The target was a YfiR family protein from Rhizobacter sp.

Target sequence: MSVIARRWTRLLALLAALGAAPAWAVDPQELKAAIVFNLLLFVEWPADAVAGSTVSLVLCVSPSNALNAPLKALQGRPVRSQLLDVRELPAGASRAVCHAVYLDAADTARQAGAKLELAAMALVISDDVESPSPQSAIVLRHVGGRMGFDVNLEAARQARLQFSSKLLRLARRVNDR

Starting minibinder: MSEDFDLDDMTREEKKQILRDFLINFMGIEEDGDLPDDDIDAPLELQEQSSPEALRIFYKAGEEAKRKRNQ

Co-folded model of the target and the binder:
């Protein structure tokens, strides 16, 4: 048996190991979208914000945001007594009615540049960015291969949001001011 | 070596353990951080009513995190 034949056998095994992803391996964007959706279950909006839309809870996400597709796959799912309605956040300045907004880095930069305005009472959830919007009540964080979230209670108070104590116990950090 | 699983065949206690494992191993919640059954039961019930497939995603993420820690 030649040395060349044994090298090819080892190379084929290595290539197979490198090229095969598990058929049901977790899609990171799908996982993040599931986490974002589950966070909504622990937030209560003020009655006057919800009274204008008793059927739908509107979550806005930019068309270019990587979570756009996996969040839209959750369209129509129940969130307490309402149904999730995933809408596109316009690229420019907008006064669109959103109960919740998910911001990536590009959205955050547009808001900082005054090219995106959000309703004062929206739940703002930010992706893991270094300088999140001051309106961001929840900021996702990747640390050490794990994902958690930080809570900004001042932003939540400004939006008149109530967070479940169960949500707060799951937060990595809870900032008050 | 991941196993296929069917949520319809699982007991509620097994589903609670999946969610607990995800919170501990992927989200980094310490086990001593006090996850009493009431803190797991309510989220699990809401999740099952809203998005039952989320538990599969959480199971896969929790198992992957456990494998990485054990290597």
């Amino acid at each position: 048996m030649s040395v060349i034949a044994r090298r090819w056998t080892r190379l084929l095994a290595l290539l197979a190991a490198l090229g095969a992803a598990p058929a049901w391996a977790v899609d990171p964007q799908e996982l993040k979208a599931a986490i974002v959706f589950n966070l909504l279950l622990f937030v209560e909006w003020p009655a006057d914000a919800v009274a204008g839309s008793t059927v739908s809870l509107v979550l806005c996400v930019s068309p270019s945001n990587a979570l756009n597709a996996p969040l839209k796959a959750l369209q129509g799912r129940p969130v307490r007594s309402q149904l999730l309605d995933v809408r596109e956040l316009p690229a420019g300045a907008s006064r669109a009615v959103c109960h919740a907004v998910y911001l990536d880095a590009a959205d955050t930069a547009r808001q900082a540049g005054a090219k995106l305005e959000l309703a004062a009472m929206a739940l703002v959830i930010s992706d893991d960015v270094e300088s999140p919007s001051p309106q961001s009540a929840i900021v996702l964080r990747h640390v050490g291969g794990r994902m958690g979230f930080d809570v900004n209670l001042e932003a939540a108070r400004q939006a008149r949001l109530q967070f479940s104590s169960k949500l707060l116990r799951l937060a990595r950090r809870v900032n008050d001011r | 070596m991941s196993e296929d699983f069917d949520l319809d065949d699982m007991t509620r206690e097994e589903k609670k353990q999946i969610l607990r494992d995800f919170l501990i191993n992927f989200m980094g919640i310490e086990e001593d951080g006090d996850l009493p059954d009431d803190d797991i039961d309510a989220p699990l019930e809401l999740q099952e009513q809203s998005s039952p497939e989320a538990l599969r995603i959480f199971y896969k993420a929790g198992e992957e995190a456990k494998r990485k820690r054990n290597q």

All structures and outcomes here were computed, not measured, with each effect inferred by comparing predicted interfaces.

## Mutant 1: Ile29

The edit p.Ile29Lys replaced a binder loop residue that rested against target Leu170. Carrying it, the modelled complex appeared about as stable as that of the starting design, which remained the current lead. The lysine kept the Leu170 contact, presumably through its aliphatic stem, and hydrogen-bonded to the target backbone at Arg169 and Ala171. Such bonds may do little more than replace those made with water.

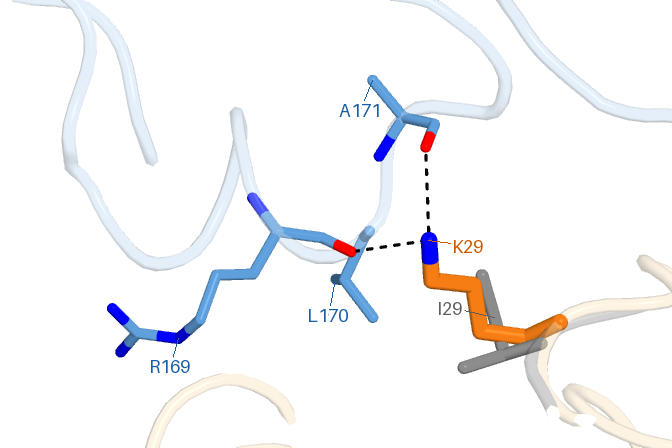
The p.Ile29Lys site beside target Arg169, Leu170 and Ala171, with the old side chain gray, the new one orange and target residues blue. These views use one predicted model apiece and draw its polar contacts as dashes; the text counts only contacts that most of the models share.

## Mutant 2: Pro43 and Ser50

Both edits in p.Pro43Val + p.Ser50His fell in the binder's second helix. Pro43 touched target Phe42, while Ser50 lay against target Phe37 and Leu41 and hydrogen-bonded to the backbone of Pro78. Predicted binding went down, and the pair was dropped. The model could not place this mutant reliably. Histidine may have crowded the serine's site, but its effect could not be separated from the valine's.

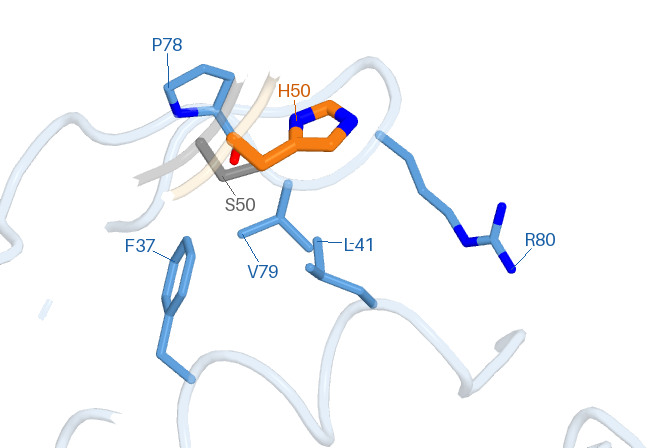
The p.Ser50His site with target Phe37, Leu41 and Pro78.

## Mutant 3: Leu23 and Phe58

In p.Leu23Val + p.Phe58Ala, the first edit altered a helix 1 contact with target Leu170, and the second a helix 3 contact with target Leu31, Ala34 and Asn38. Affinity was estimated to be far lower than the current lead's, and neither edit was kept. No trustworthy binding mode emerged. Both edits trimmed hydrophobic side chains, so lost packing was the likely cause, though either could have been mainly responsible.

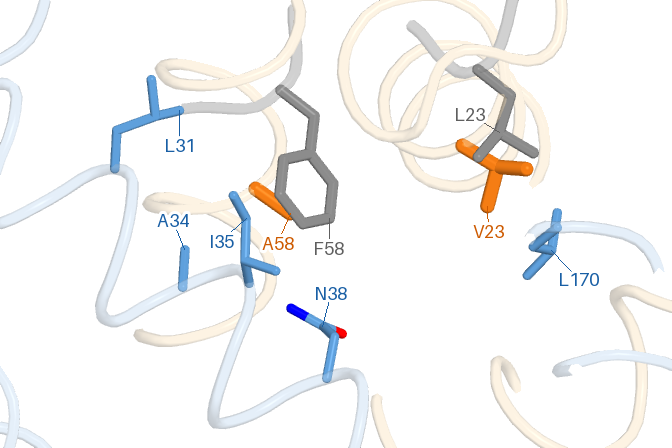
The p.Leu23Val + p.Phe58Ala sites with target Leu31, Ala34, Asn38 and Leu170.

## Mutant 4: Ser50

With p.Ser50Pro, the binder serine next to target Phe37, Leu41 and Pro78 was changed alone. This mutant was predicted to bind less avidly than the current lead and was set aside. Its position on the target was uncertain. Proline lacks both a hydroxyl and an amide hydrogen, and its ring may have distorted the end of helix 2 or fitted poorly into the available space.

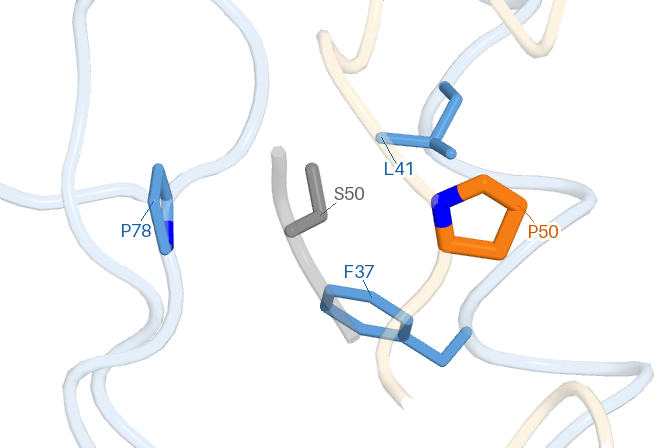
The p.Ser50Pro mutant laid onto the earlier design's pose, with target Phe37, Leu41 and Pro78.

## Mutant 5: Phe22

The edit p.Phe22Thr concerned a helix 1 ring that sat on target Leu31 and Ile35. The resulting binder was expected to bind much less avidly than the current lead, and it went no further. The prediction settled on no dependable arrangement. Threonine is short, partly polar and less suited to helices, so it probably could not cover this aliphatic patch as the ring had.

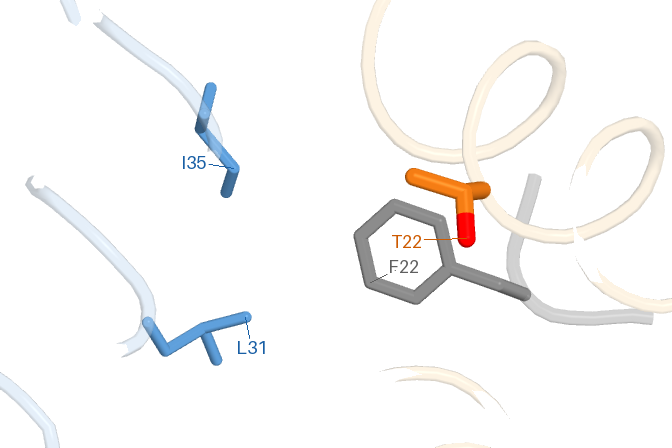
The p.Phe22Thr mutant superimposed on the earlier design's pose, with target Leu31 and Ile35.

## Mutant 6: Ala61

In helix 3, p.Ala61Leu replaced a methyl group that touched target Leu31. It made predicted binding much weaker and was discarded. The docking was too uncertain to reveal new contacts. Leucine suits a hydrophobic neighbour chemically, so size was the likelier problem: the helix may approach the target too closely here to admit a larger side chain.

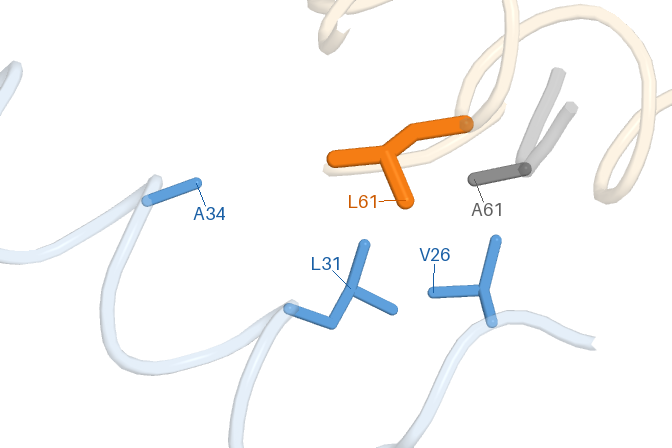
The p.Ala61Leu site with target Val26, Leu31 and Ala34.

## Mutant 7: Ser2

Near the binder's N-terminus, p.Ser2Ile changed a loop residue that only grazed target Trp24. The modelled complex appeared about as stable as the current lead's, and the edit was not retained. Isoleucine found no consistent partner on the target. A hydrophobic group on a probably mobile tail would have little opportunity to become buried.

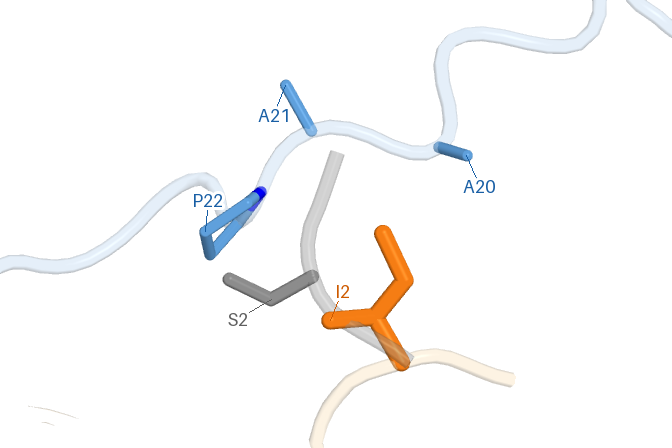
The p.Ser2Ile site near target Ala20, Ala21 and Pro22, with the old binder laid onto the new pose.

## Mutant 8: Phe26 and Ser50

The next mutant was p.Phe26Tyr + p.Ser50Leu. In helix 1, Phe26 nestled against target Leu31 and Met147 and shared a main-chain hydrogen bond with the latter; Ser50 adjoined target Phe37, Leu41 and Pro78. Computed binding fell, so the current lead stood. The complex was not modelled with confidence. Tyrosine may have pushed a hydroxyl into nonpolar surroundings, or leucine may have been too bulky. Every replacement of Ser50 had been larger and had accompanied a predicted loss, although only proline was tested alone.

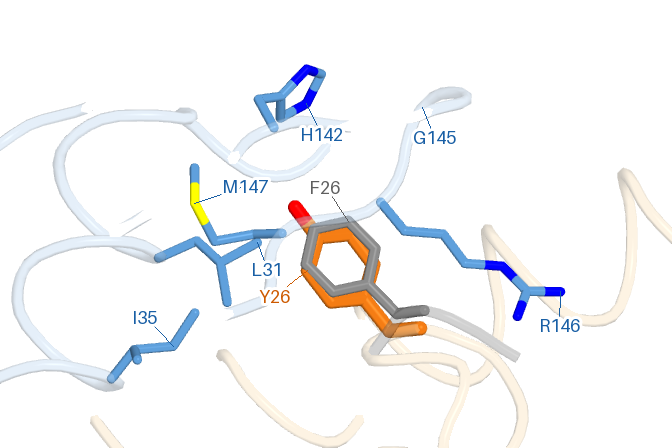
The p.Phe26Tyr site with target Leu31, Ile35, Arg146 and Met147.

## Mutant 9: Ala61

The edit p.Ala61Arg put a long, charged side chain in place of the alanine facing target Leu31. Estimated affinity was far below that of the current lead, and the edit was rejected. Again there was no reliable pose to inspect. Arginine and leucine differ sharply in polarity but both greatly exceed alanine in size, which pointed to crowding as the shared cause.

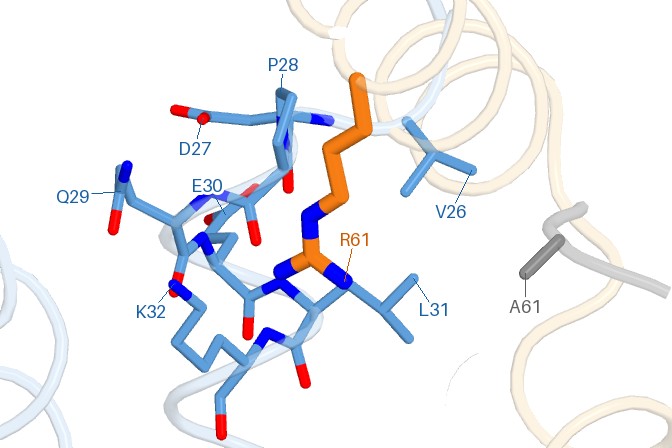
The p.Ala61Arg mutant overlaid on the earlier design's pose, with target residues Val26 through Lys32.

## Mutant 10: Ser51

In the loop between helices 2 and 3, p.Ser51Phe replaced a serine that contacted target Phe37. The mutant was predicted to bind far more avidly, and it became the current lead. The new ring kept the Phe37 contact and extended to target Ala34, Leu74 and Arg77. It apparently filled a largely hydrophobic recess that serine had left vacant, with the arginine's long side chain plausibly forming one wall.

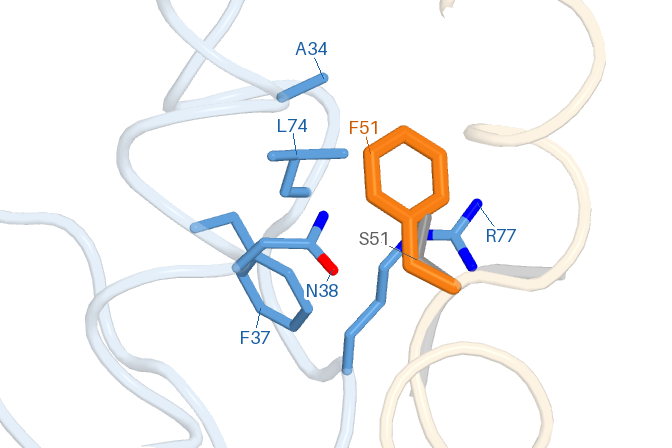
The p.Ser51Phe site with target Ala34, Phe37, Leu74 and Arg77.

## Mutant 11: Glu3

On the p.Ser51Phe background, p.Glu3Ala removed a charge from the binder's N-terminal loop, where the glutamate had just brushed target Pro22. This binder was expected to bind about as avidly as the current lead and was not pursued. Alanine made no persistent contact with the target. As at position 2, the tail seemed to contribute little.

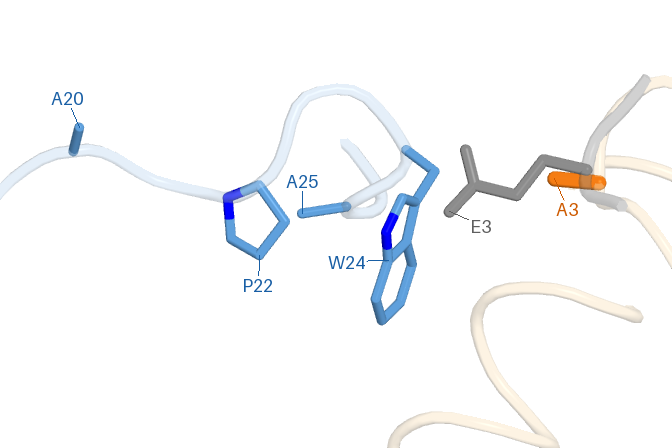
The p.Glu3Ala site near target Ala20, Pro22, Trp24 and Ala25.

## Mutant 12: Pro43

The edit p.Pro43Trp exchanged the helix 2 proline touching target Phe42 for a large aromatic residue. It made computed binding much stronger, and the mutant took over as the current lead. Tryptophan lay against target Phe42 and Asn38 and also hydrogen-bonded to the asparagine. An indole, with its broad face and NH donor, seemed well matched to this mixed aromatic and polar surface.

The interface also shifted elsewhere. Binder Asp39 met target Lys166, and binder Ile57 reached target Ala34. Binder Asn25 lost its hydrogen bond to target Arg146, and binder Ser50 lost both its contact with target Leu41 and its bond to Pro78, so those interactions were apparently dispensable.

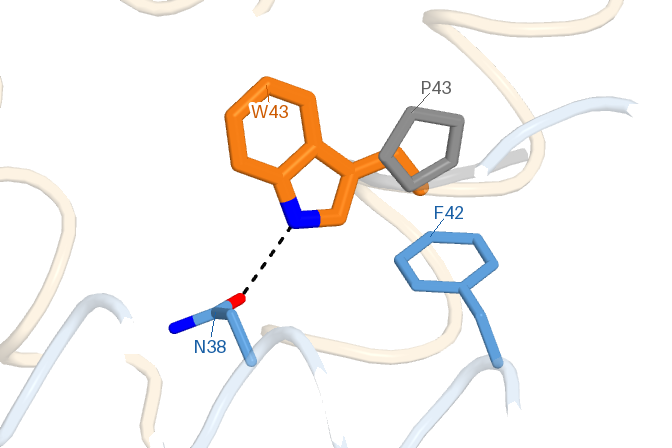
The p.Pro43Trp site with target Asn38 and Phe42.

## Mutant 13: Ala42 and Gln47

Two helix 2 edits, p.Ala42Tyr + p.Gln47Met, were made together. The binder's Ala42 had touched target Lys166, while its Gln47 only skimmed target Asn38 and Leu41. The modelled complex appeared more stable than the current lead's, and both edits were carried forward.

Tyrosine lay against target Phe42 as well as Lys166, whereas methionine stayed as marginal as the glutamine. Farther away, binder Asp34 gained contact with target Arg169, and binder Phe58 with target Ile35. A ring between an aromatic group and a lysine stem was a plausible source of the gain, but neither edit was tested alone.

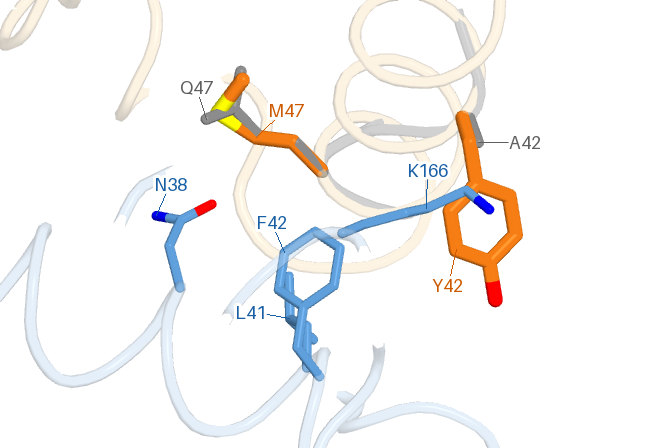
The p.Ala42Tyr + p.Gln47Met sites with target Asn38, Leu41, Phe42 and Lys166.

## Mutant 14: Leu46

The edit p.Leu46Ile swapped isomers at a helix 2 position that leaned on target Leu41 and Phe42. Predicted binding stayed essentially put, and the leucine was retained. Isoleucine reached the same partners, suggesting that hydrophobic bulk mattered more here than the position of the branch.

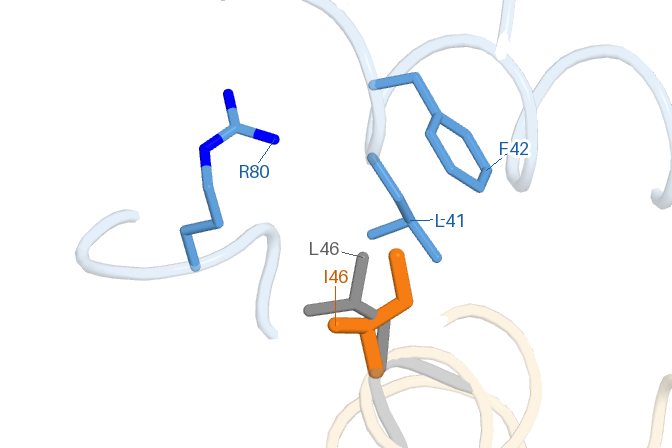
The p.Leu46Ile site with target Leu41, Phe42 and Arg80.

## Mutant 15: Trp43

With p.Trp43Ile, an aliphatic side chain replaced the indole that touched target Phe42 and hydrogen-bonded to Asn38. Affinity was estimated to be lower than the current lead's, so the edit was dropped. Isoleucine kept the Phe42 contact but no longer engaged Asn38, which probably explained the decline. Binder Asp34 and Ile57 also lost touch with target Arg169 and Ala34, respectively.

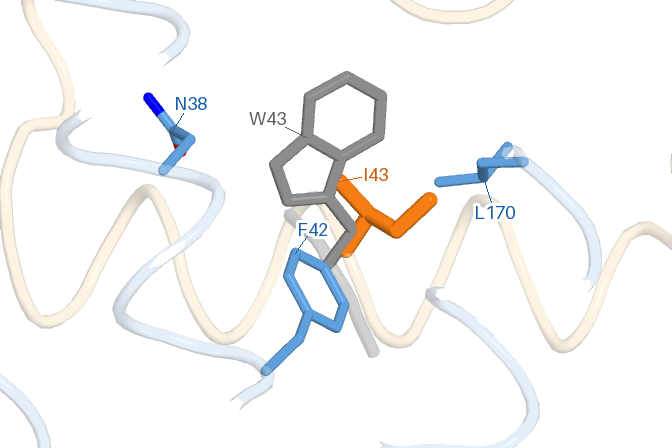
The p.Trp43Ile site with target Asn38, Phe42 and Leu170.

## Mutant 16: Trp43

The edit p.Trp43Leu put a better helix former than isoleucine at the same site beside target Asn38 and Phe42. The mutant was predicted to bind less avidly than the current lead and was not adopted. Leucine also reached only Phe42. The same distant contacts disappeared, along with that between binder Phe58 and target Ile35. Helix preference therefore seemed less important than tryptophan's reach and hydrogen bond, whose separate contributions remained unresolved.

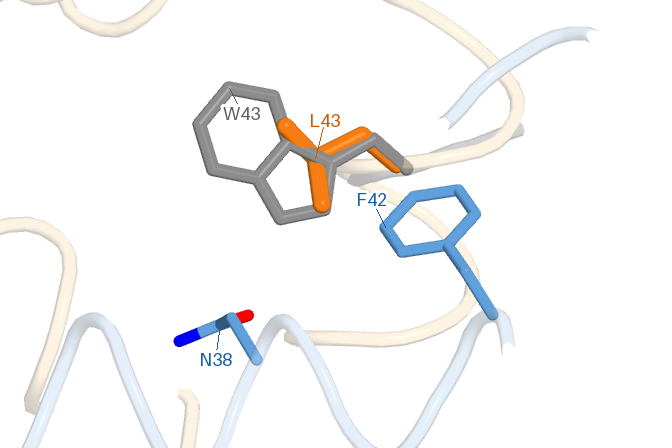
The p.Trp43Leu site with target Asn38 and Phe42.

## The final design

The best design was mutant 13, carrying p.Ala42Tyr + p.Pro43Trp + p.Gln47Met + p.Ser51Phe. It was predicted to bind far more strongly than the starting design, with a confidently modelled interface.

Final sequence: MSEDFDLDDMTREEKKQILRDFLINFMGIEEDGDLPDDDIDYWLELMEQSFPEALRIFYKAGEEAKRKRNQ

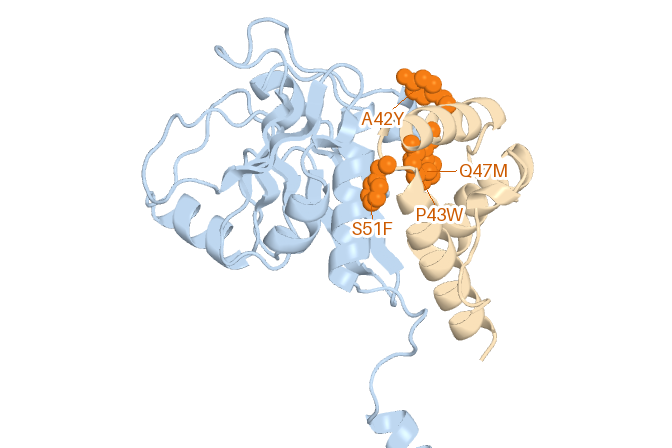
The whole final complex, with the target pale blue, the binder pale orange and side chains that differ from the start as orange spheres.

## What this target wants from a binder

The predictions favored aromatic residues along the target helix running from Leu31 to Phe42. The clearest cases were binder Phe22 on target Leu31 and Ile35, binder Phe51 between target Ala34, Phe37, Leu74 and Arg77, and binder Trp43 on target Phe42 with a hydrogen bond to Asn38. Binder Leu23, Phe26, Tyr42 and Phe58 also looked worth keeping, though they were only changed in pairs. Position 46 accepted leucine or isoleucine.

Around this core, the final model paired binder Asp34 with target Arg169, binder Asp39 with target Lys166 and Arg169, and binder Glu53 with target Arg77. These salt bridges suggested keeping acidic side chains there, but none was tested directly.

The predictions argued against enlarging binder Ala61, putting a small polar residue at position 22, or trading Trp43 for an aliphatic side chain. Position 50 seemed best left small and free of proline, while the edits at positions 2, 3 and 29 offered no clear benefit. Overall, the models favored broad rings where the target left room, and small residues where the binder already appeared to sit close.